Biochemist: The target is the phage gp6-like head-tail connector protein from Thermorudis.

Target sequence: MGAVKDRLTVTLEEAKAWLRIDDDADDTLIVSLIEAAKEAADAYLDNPFTDASGSPVPIPAAVKTWVLQRVARLYQRRIEGVTAEQVSGVGSVTYGEDDFSLLWPYRRIPGF

Starting minibinder sequence: SDLAGLKIIEKIKELVVKYGQKLDLVEVLTPFTEILEATSNKDFKRYVFNQIESVLKTLKEKTENAKNPNLVYLDAVMYNLGLVKGARKKYLDN

A model of the two together, with the target as the first chain:
Amino acid sequence: MGAVKDRLTVTLEEAKAWLRIDDDADDTLIVSLIEAAKEAADAYLDNPFTDASGSPVPIPAAVKTWVLQRVARLYQRRIEGVTAEQVSGVGSVTYGEDDFSLLWPYRRIPGF
Amino acid sequence: SDLAGLKIIEKIKELVVKYGQKLDLVEVLTPFTEILEATSNKDFKRYVFNQIESVLKTLKEKTENAKNPNLVYLDAVMYNLGLVKGARKKYLDN
């Protein structure tokens, strides 16, 4: 189970505000990007964000910020990066790359 | 062995003083939990937890006093400090 997927609230409205989008044209896309960003955060962190008794502890604010930043980069990349990837033939894209600096210190300590 | 664990702890403490917030918290703390898993000596477990707390407090101070404090790192150090009491109980009460 992913703590970010299950417990972090990132609404469509929050993501649209972050992106400065006023219409509904990309709502389904943005919802799917939120889900993808939360899954990526969980895969990187591998952290239940629970104490030793199994009780939830707050997910750090930096994780929500990262999710919103990731949604924004994926949104921009999907519109612009598709063309760049097609030209280069390479599977990876440099902008919006794996910048995990907001998540890096919160990775799970085994046994903690 | 407990002696091998002591040597690892002393090395980590040296690195913490030298490098501070540049150190990966996972790499700093994981050896301590490996040591805790390897020993059945409760007095040594108590010692190890005292060292975990000391290392995290040192990282807190080093980060706060850095020329360019990494505030996300600082919050993560404090987050882990908050977990120490529960982790201590988990390893000493079971």
């Amino acid at each position: 189970m992913g703590a970010v997927k299950d417990r972090l609230t990132v609404t469509l409205e929050e993501a649209k505000a972050w992106l400065r989008i006023d219409d509904d044209a990309d709502d389904t896309l943005i919802v799917s990007l939120i889900e993808a960003a939360k899954e990526a955060a969980d895969a990187y962190l591998d952290n239940p964000f629970t104490d030793a008794s199994g009780s939830p502890v707050p997910i750090p604010a930096a994780v929500k910020t990262w999710v919103l930043q990731r949604v924004a980069r994926l949104y921009q990349r999907r519109i612009e990066g598709v063309t760049a990837e097609q030209v280069s033939g390479v599977g990876s894209v440099t902008y919006g790359e794996d910048d995990f600096s907001l998540l890096w210190p919160y990775r799970r300590i085994p046994g903690f | 062995s407990d002696l091998a664990g002591l040597k690892i702890i002393e090395k980590i403490k040296e690195l913490v003083v030298k490098y501070g917030q540049k150190l990966d918290l996972v790499e700093v703390l994981t050896p301590f939990t490996e040591i805790l898993e390897a020993t059945s000596n409760k007095d040594f477990k108590r010692y190890v937890f005292n060292q975990i707390e000391s290392v995290l407090k040192t990282l807190k101070e080093k980060t706060e006093n850095a020329k360019n404090p990494n505030l996300v790192y600082l919050d993560a150090v404090m987050y882990n400090l908050g977990l120490v009491k529960g982790a201590r109980k988990k390893y000493l009460d079971n």

Structural biologist: Every structure and outcome here is computed, and none is measured.

Biochemist: The first mutant has tryptophan in place of the binder's Asn80. What does that do?

Structural biologist: Asn80, in helix 4, rests against the target's Phe112. The substitution is predicted to strengthen binding, and this mutant becomes the incumbent. Tryptophan hydrogen-bonds to the target's Pro105 backbone and contacts its Tyr106, Ile109 and Phe112. A broad ring with a hydrogen-bond donor probably suits this largely nonpolar patch, outweighing the loss of binder Asp75's hydrogen bond to Tyr106.

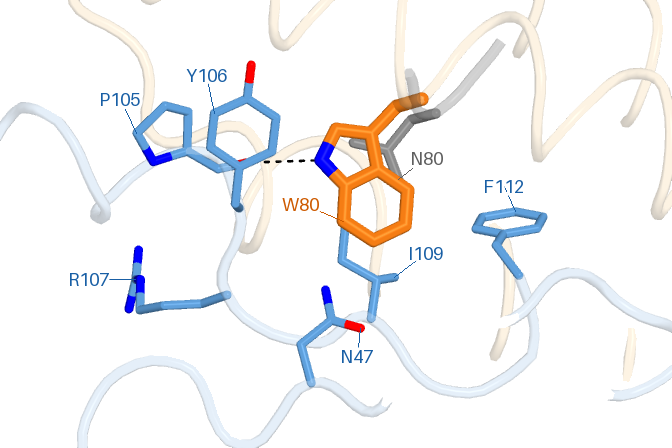
Tryptophan (orange) in place of Asn80 (gray), with target residues in blue, including Pro105, Tyr106, Ile109 and Phe112. Each close-up shows one of several predicted models, with close polar atoms joined by dashes; the text follows the consensus of the predictions, so the two can differ.

Biochemist: What about arginine, alanine, proline and glutamine in place of Leu23, Val26, Leu29 and Val84, respectively?

Structural biologist: On the target, Leu23 grazes Trp104, Val26 meets Arg107 and Ile109, Leu29 meets Ile109, and Val84 meets Phe112. This is a far poorer predicted binder, with no reliable docked structure. Proline may disrupt helix 2, but no substitution can be singled out.

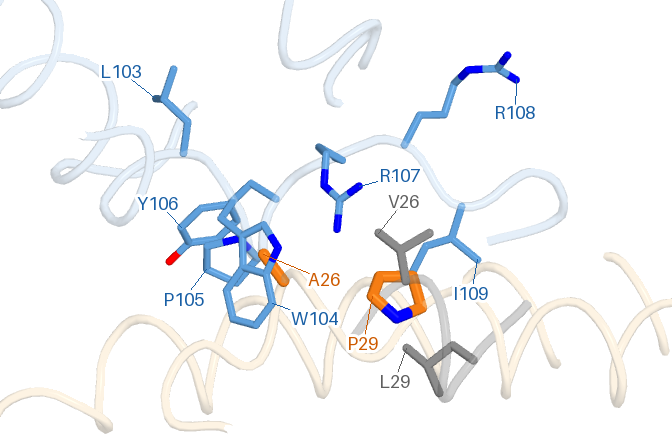
Alanine and proline in place of Val26 and Leu29, overlaid on the earlier pose beside target residues Leu103 to Ile109.

Biochemist: And asparagine in place of Lys22?

Structural biologist: This loop lysine only brushes the target's Trp104. Predicted binding is essentially unchanged, so the incumbent stays. Asparagine is just as peripheral, which probably explains the indifference.

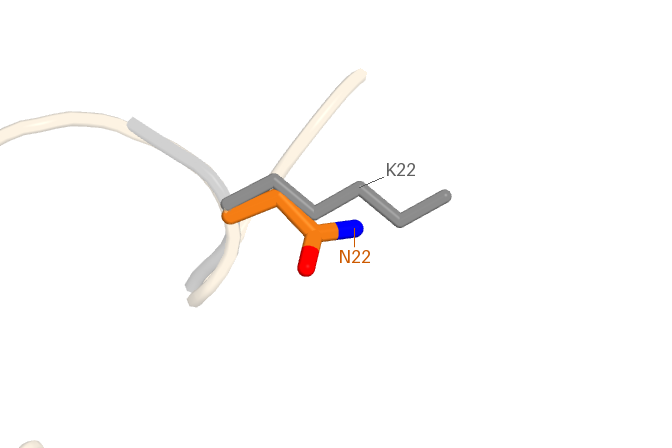
Asparagine in place of Lys22, with no target residue near enough to draw.

Biochemist: Suppose helix 4 takes histidine, valine, phenylalanine and methionine in place of Tyr79, Ala87, Lys90 and Tyr91.

Structural biologist: Tyr79 lies against the target's Phe49, Val57 and Tyr106, Ala87 against its Phe112, and Lys90 against its Ala52, while Tyr91 skims its Gly111. The mutant is predicted to bind much more weakly, and its placement is uncertain. Histidine may cover Tyr79's hydrophobic patch poorly, though the other substitutions could matter as much.

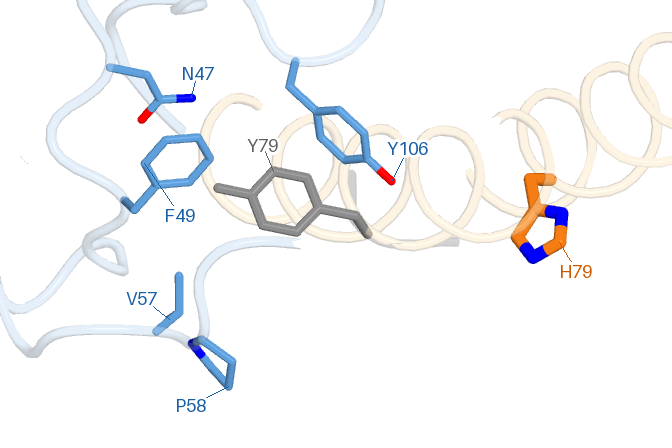
Histidine in place of Tyr79, overlaid on the earlier pose near the target's Phe49, Val57 and Tyr106.

Biochemist: How does glutamine in place of Leu83 fare?

Structural biologist: Leu83, in helix 4, sits against the target's Asp51. The modelled interaction gets stronger, making this the new incumbent. Glutamine hydrogen-bonds to the backbone of the target's Thr50 and Phe112 and also leans on Phe112. Its amide likely satisfies polar groups that leucine cannot.

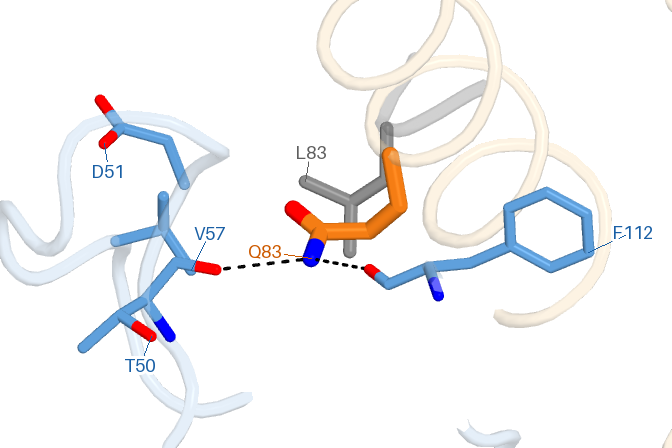
Glutamine in place of Leu83, with the target's Thr50, Asp51, Val57 and Phe112.

Biochemist: What happens with phenylalanine in place of Thr33, isoleucine in place of Tyr73, and valine in place of both Asp75 and Ala76?

Structural biologist: Thr33 lightly touches the target's Ile109 through Phe112, Tyr73 contacts its Trp104, and Asp75 grazes its Tyr106. Ala76 nestles against the target's Pro105 and Tyr106, with a backbone hydrogen bond to the latter. The set is computed to be highly unfavorable, and no convincing complex emerges. Crowding or a lost aromatic contact could be responsible, as could branched side chains unsettling helix 4.

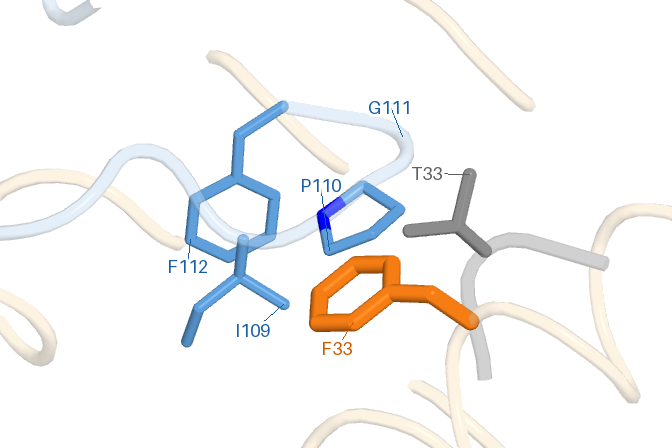
Phenylalanine in place of Thr33, beside the target's Ile109, Pro110, Gly111 and Phe112.

Biochemist: What about simply alanine in place of Gly86?

Structural biologist: Gly86, in helix 4, makes glancing contact with the target's Ala52. Alanine is predicted to weaken binding. It only skims the target's Asp51 and Ala52, while the binder's Phe49 and Gln83 stop packing against target Phe112. The added methyl may nudge the helix out of position.

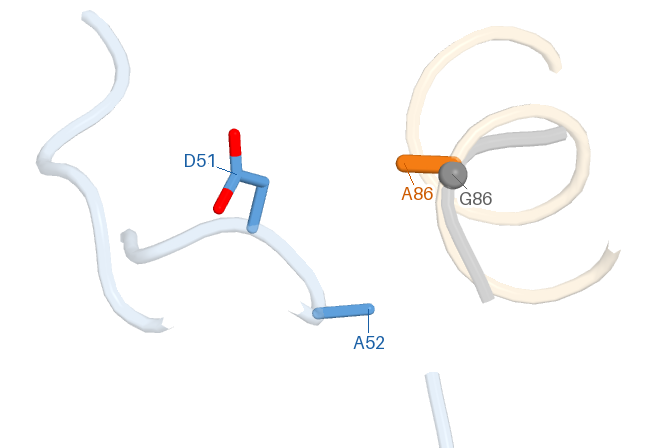
Alanine in place of Gly86, near the target's Asp51 and Ala52.

Biochemist: Take glutamate in place of both Asp24 and Gln83, arginine in place of Tyr73, and methionine in place of Ala76.

Structural biologist: Asp24 forms a salt bridge with the target's Arg107 and, like Tyr73, touches its Trp104. Ala76 sits against the target's Pro105 and Tyr106, and Gln83 makes its backbone bonds. The modelled interaction gets much weaker, with no dependable binding arrangement. Methionine may be too large there, and glutamate lacks glutamine's donor group, but the effects cannot be separated.

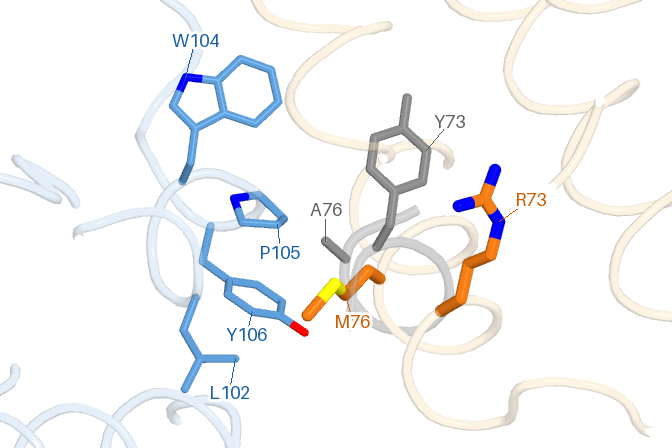
Methionine and arginine in place of Ala76 and Tyr73, near the target's Leu102, Trp104, Pro105 and Tyr106.

Biochemist: And isoleucine in place of Val28?

Structural biologist: Val28, in helix 2, has no consistent contact with the target. The substitution is computed to be about neutral and is not kept. Isoleucine makes no steady contact either, so its extra carbon presumably has little to act on.

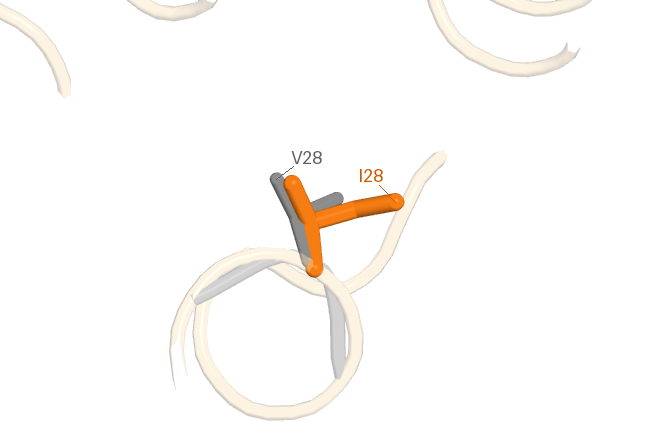
Isoleucine in place of Val28, with no target residue within drawing range.

Biochemist: What does isoleucine in place of Asp24 do?

Structural biologist: That loop aspartate pairs with the target's Arg107 and lies against its Trp104. The mutant is predicted to bind far more weakly. Isoleucine still reaches Trp104, but the salt bridge goes, as does binder Val26's contact with Arg107. Hydrophobic packing apparently cannot substitute for the charge pair.

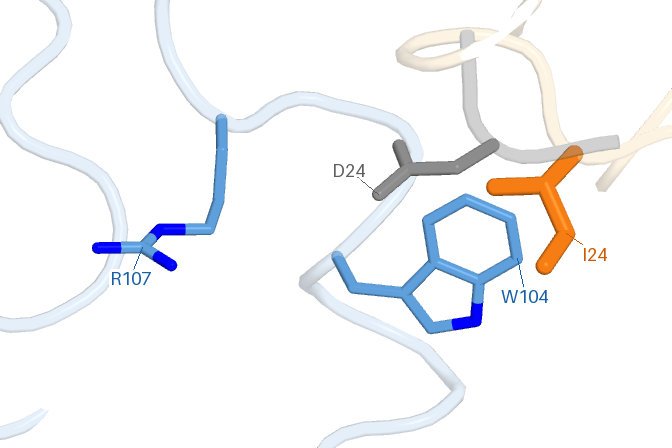
Isoleucine in place of Asp24, with the target's Trp104 and Arg107.

Biochemist: How about glutamine in place of Leu29?

Structural biologist: Leu29 reaches from helix 2 to the target's Ile109 and Phe112. This substitution alone is computed to be strongly unfavorable, leaving no trustworthy pose. Burying an amide against those hydrophobic side chains is probably costly.

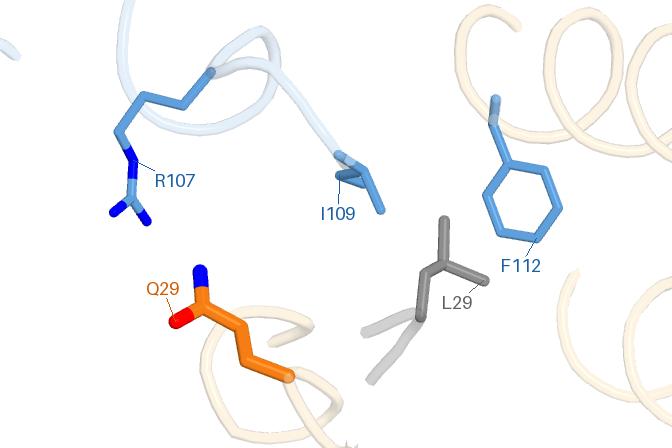
Glutamine in place of Leu29, overlaid on the earlier pose near the target's Arg107, Ile109 and Phe112.

Biochemist: Consider arginine in place of Leu23, isoleucine in place of both Leu29 and Leu36, and phenylalanine in place of Val72.

Structural biologist: On the target, Leu23 brushes Trp104, Leu29 meets Ile109 and Phe112, Leu36 meets Phe112, and Val72 meets Leu102. The result is a much poorer predicted binder. Ile29 keeps its partners and Phe72 adds the target's Ala62, but Arg23 and Ile36 make no lasting contact. Binder Tyr73 also leaves Trp104, and Gln83 loses its bond to Phe112. The interface seems to shift, with no single identifiable cause.

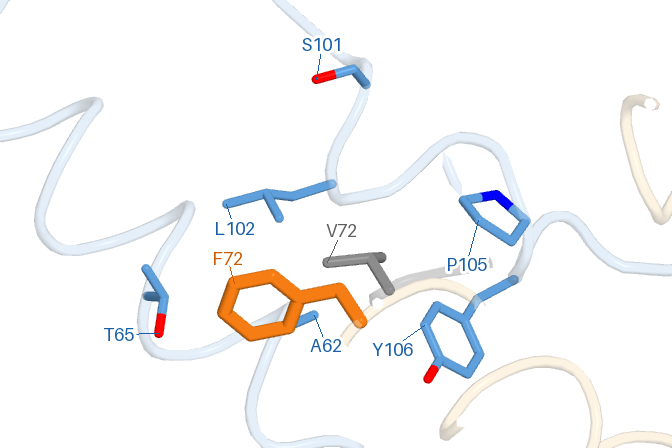
Phenylalanine in place of Val72, near the target's Ala62, Leu102, Pro105 and Tyr106.

Biochemist: What comes of glutamate in place of Asp75?

Structural biologist: Asp75, in helix 4, hardly contacts the target's Tyr106. Predicted binding is weaker with glutamate. The longer side chain hydrogen-bonds to Tyr106 and to the backbone of the target's Ala61 and Ala62. However, binder residues Tyr73, Trp80 and Gln83 lose packing on Trp104, Arg108 and Phe112, respectively. The new bonds may come at the expense of a better fit elsewhere.

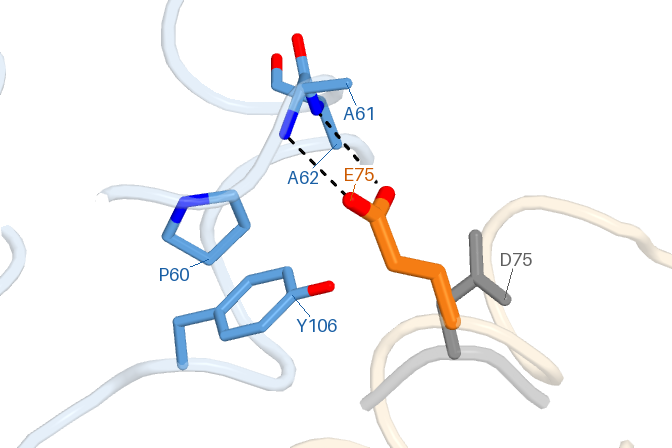
Glutamate in place of Asp75, with the target's Pro60, Ala61, Ala62 and Tyr106.

Biochemist: And alanine in place of Asp24?

Structural biologist: The incumbent's aspartate still engages the target's Trp104 and Arg107. Alanine is predicted to weaken binding greatly. It keeps the Trp104 contact but cannot form the salt bridge. Since small alanine and bulky isoleucine both suffer, the missing carboxylate is the likely cause.

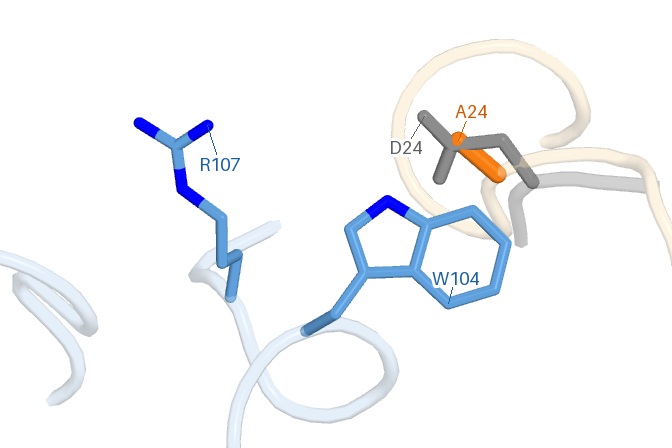
Alanine in place of Asp24, beside the target's Trp104 and Arg107.

Biochemist: What about arginine in place of Trp80?

Structural biologist: Trp80 bonds to the target's Pro105 backbone and contacts its Tyr106, Arg108, Ile109 and Phe112. The modelled interaction becomes far weaker. Arginine hydrogen-bonds to the backbone of Pro105 and Arg107 but packs only against Ile109, and the binder's Leu36, Phe49 and Ile52 lose Phe112. Tryptophan's advantage over both arginine and asparagine therefore seems to lie in its broad nonpolar surface.

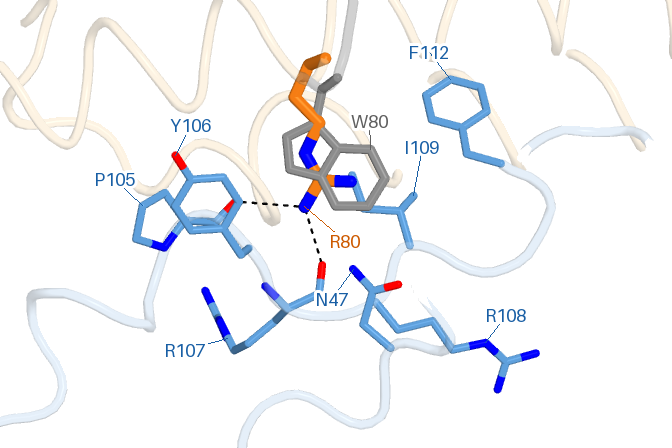
Arginine in place of Trp80, among target residues including Pro105, Arg107, Ile109 and Phe112.

Biochemist: Suppose phenylalanine, glutamine, glutamate and asparagine go in place of Leu25, Val26, Gln83 and Ala87.

Structural biologist: Leu25 skims the target's Pro105 and Ile109, and Val26 contacts its Arg107 and Ile109. Gln83 bonds to its Thr50 and Phe112, and Ala87 also touches Phe112. Together they are computed to be very unfavorable. Phe25 settles on Pro105, Gln26 bonds to the target's Arg108 backbone, and Asn87 retains Phe112, but Glu83 loses the backbone bonds. A negative charge near the target's Asp51 may contribute, although this mutant does not isolate it.

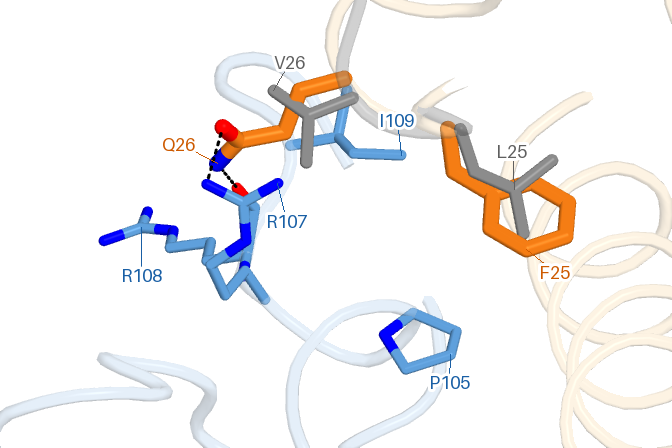
Glutamine and phenylalanine in place of Val26 and Leu25, with the target's Pro105, Arg107, Arg108 and Ile109.

Biochemist: How does leucine in place of Tyr73 do?

Structural biologist: Tyr73, in helix 4, lies against the target's Trp104. The mutant is expected to bind much more weakly. Leucine finds no steady partner, binder Asp24 loses its salt bridge, and Val26 slips from the target's Arg107 and Ile109. The aromatic ring may help hold this whole region in register.

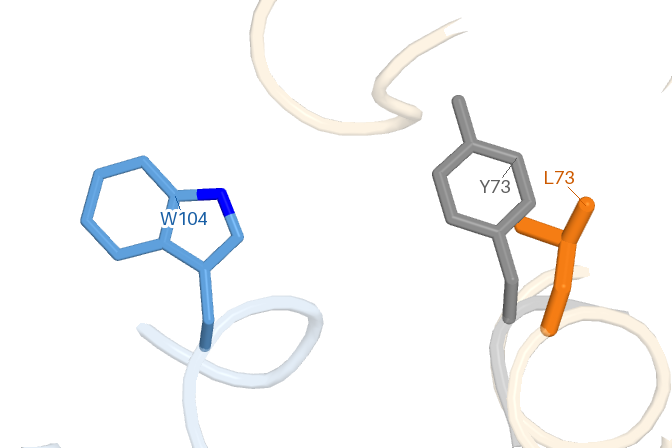
Leucine in place of Tyr73, near the target's Trp104.

Biochemist: What about lysine in place of Leu15, glutamine in place of Ser54, and methionine in place of both Ile52 and Ala87?

Structural biologist: Leu15 in helix 1 and Ser54 in helix 3 have no regular target contact. Ile52 in helix 3 and Ala87 in helix 4 both touch the target's Phe112. This is a better predicted binder and becomes the incumbent. Both methionines contact Phe112, while Lys15 and Gln54 remain off the interface. Binder Thr30 and Thr33 gain the target's Pro110 and Gly111, though Leu36 and the binder's Phe49 lose Phe112. Flexible methionines may fit that ring better, but credit belongs to the whole set.

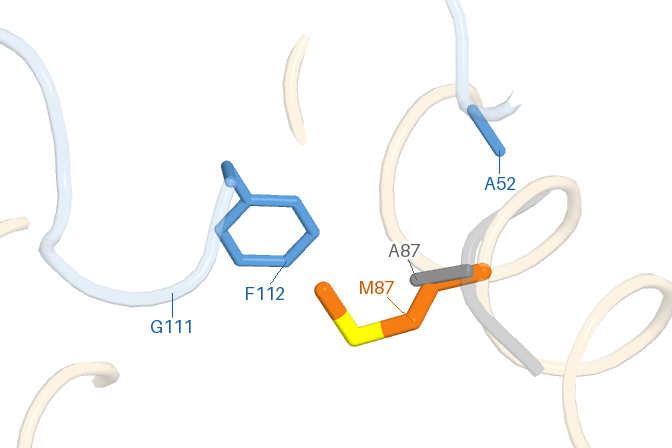
Methionine in place of Ala87, with the target's Ala52, Gly111 and Phe112.

Biochemist: Which design is best overall?

Structural biologist: That one, carrying Lys15, Met52, Gln54, Trp80, Gln83 and Met87. It has a confidently modelled interface and is predicted to bind far more tightly than the starting design.

Final sequence: SDLAGLKIIEKIKEKVVKYGQKLDLVEVLTPFTEILEATSNKDFKRYVFNQMEQVLKTLKEKTENAKNPNLVYLDAVMYWLGQVKGMRKKYLDN

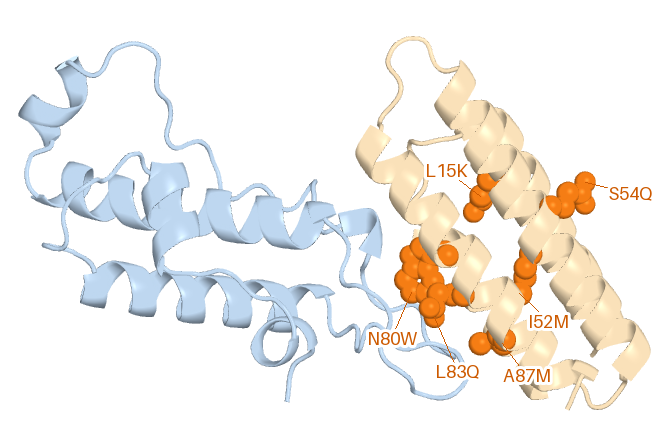
The whole final complex, with the target pale blue, the binder pale orange and side chains that differ from the start as orange spheres.

Biochemist: So what does this target want from a binder?

Structural biologist: The predictions favor hydrophobic cover for its stretch from Trp104 to Phe112, with well-placed polar anchors. On the binder, that means tryptophan at 80, leucine at 29 against the target's Ile109, and an aromatic at 73 against its Trp104. Aspartate at 24 pairs with the target's Arg107, and glutamine at 83 bonds to its Thr50 backbone. Methionines at 52 and 87 around target Phe112, a small Ala76 and an aromatic Tyr79 fit too, though none is tested alone.

The predictions argue against removing the charge at 24, putting polar side chains at 29 or 80, losing the ring at 73, or enlarging Gly86 or Asp75. Modest changes at 22 and 28 matter little, and extra hydrogen bonds are not favored when they cost packing around the target's Trp104 and Phe112.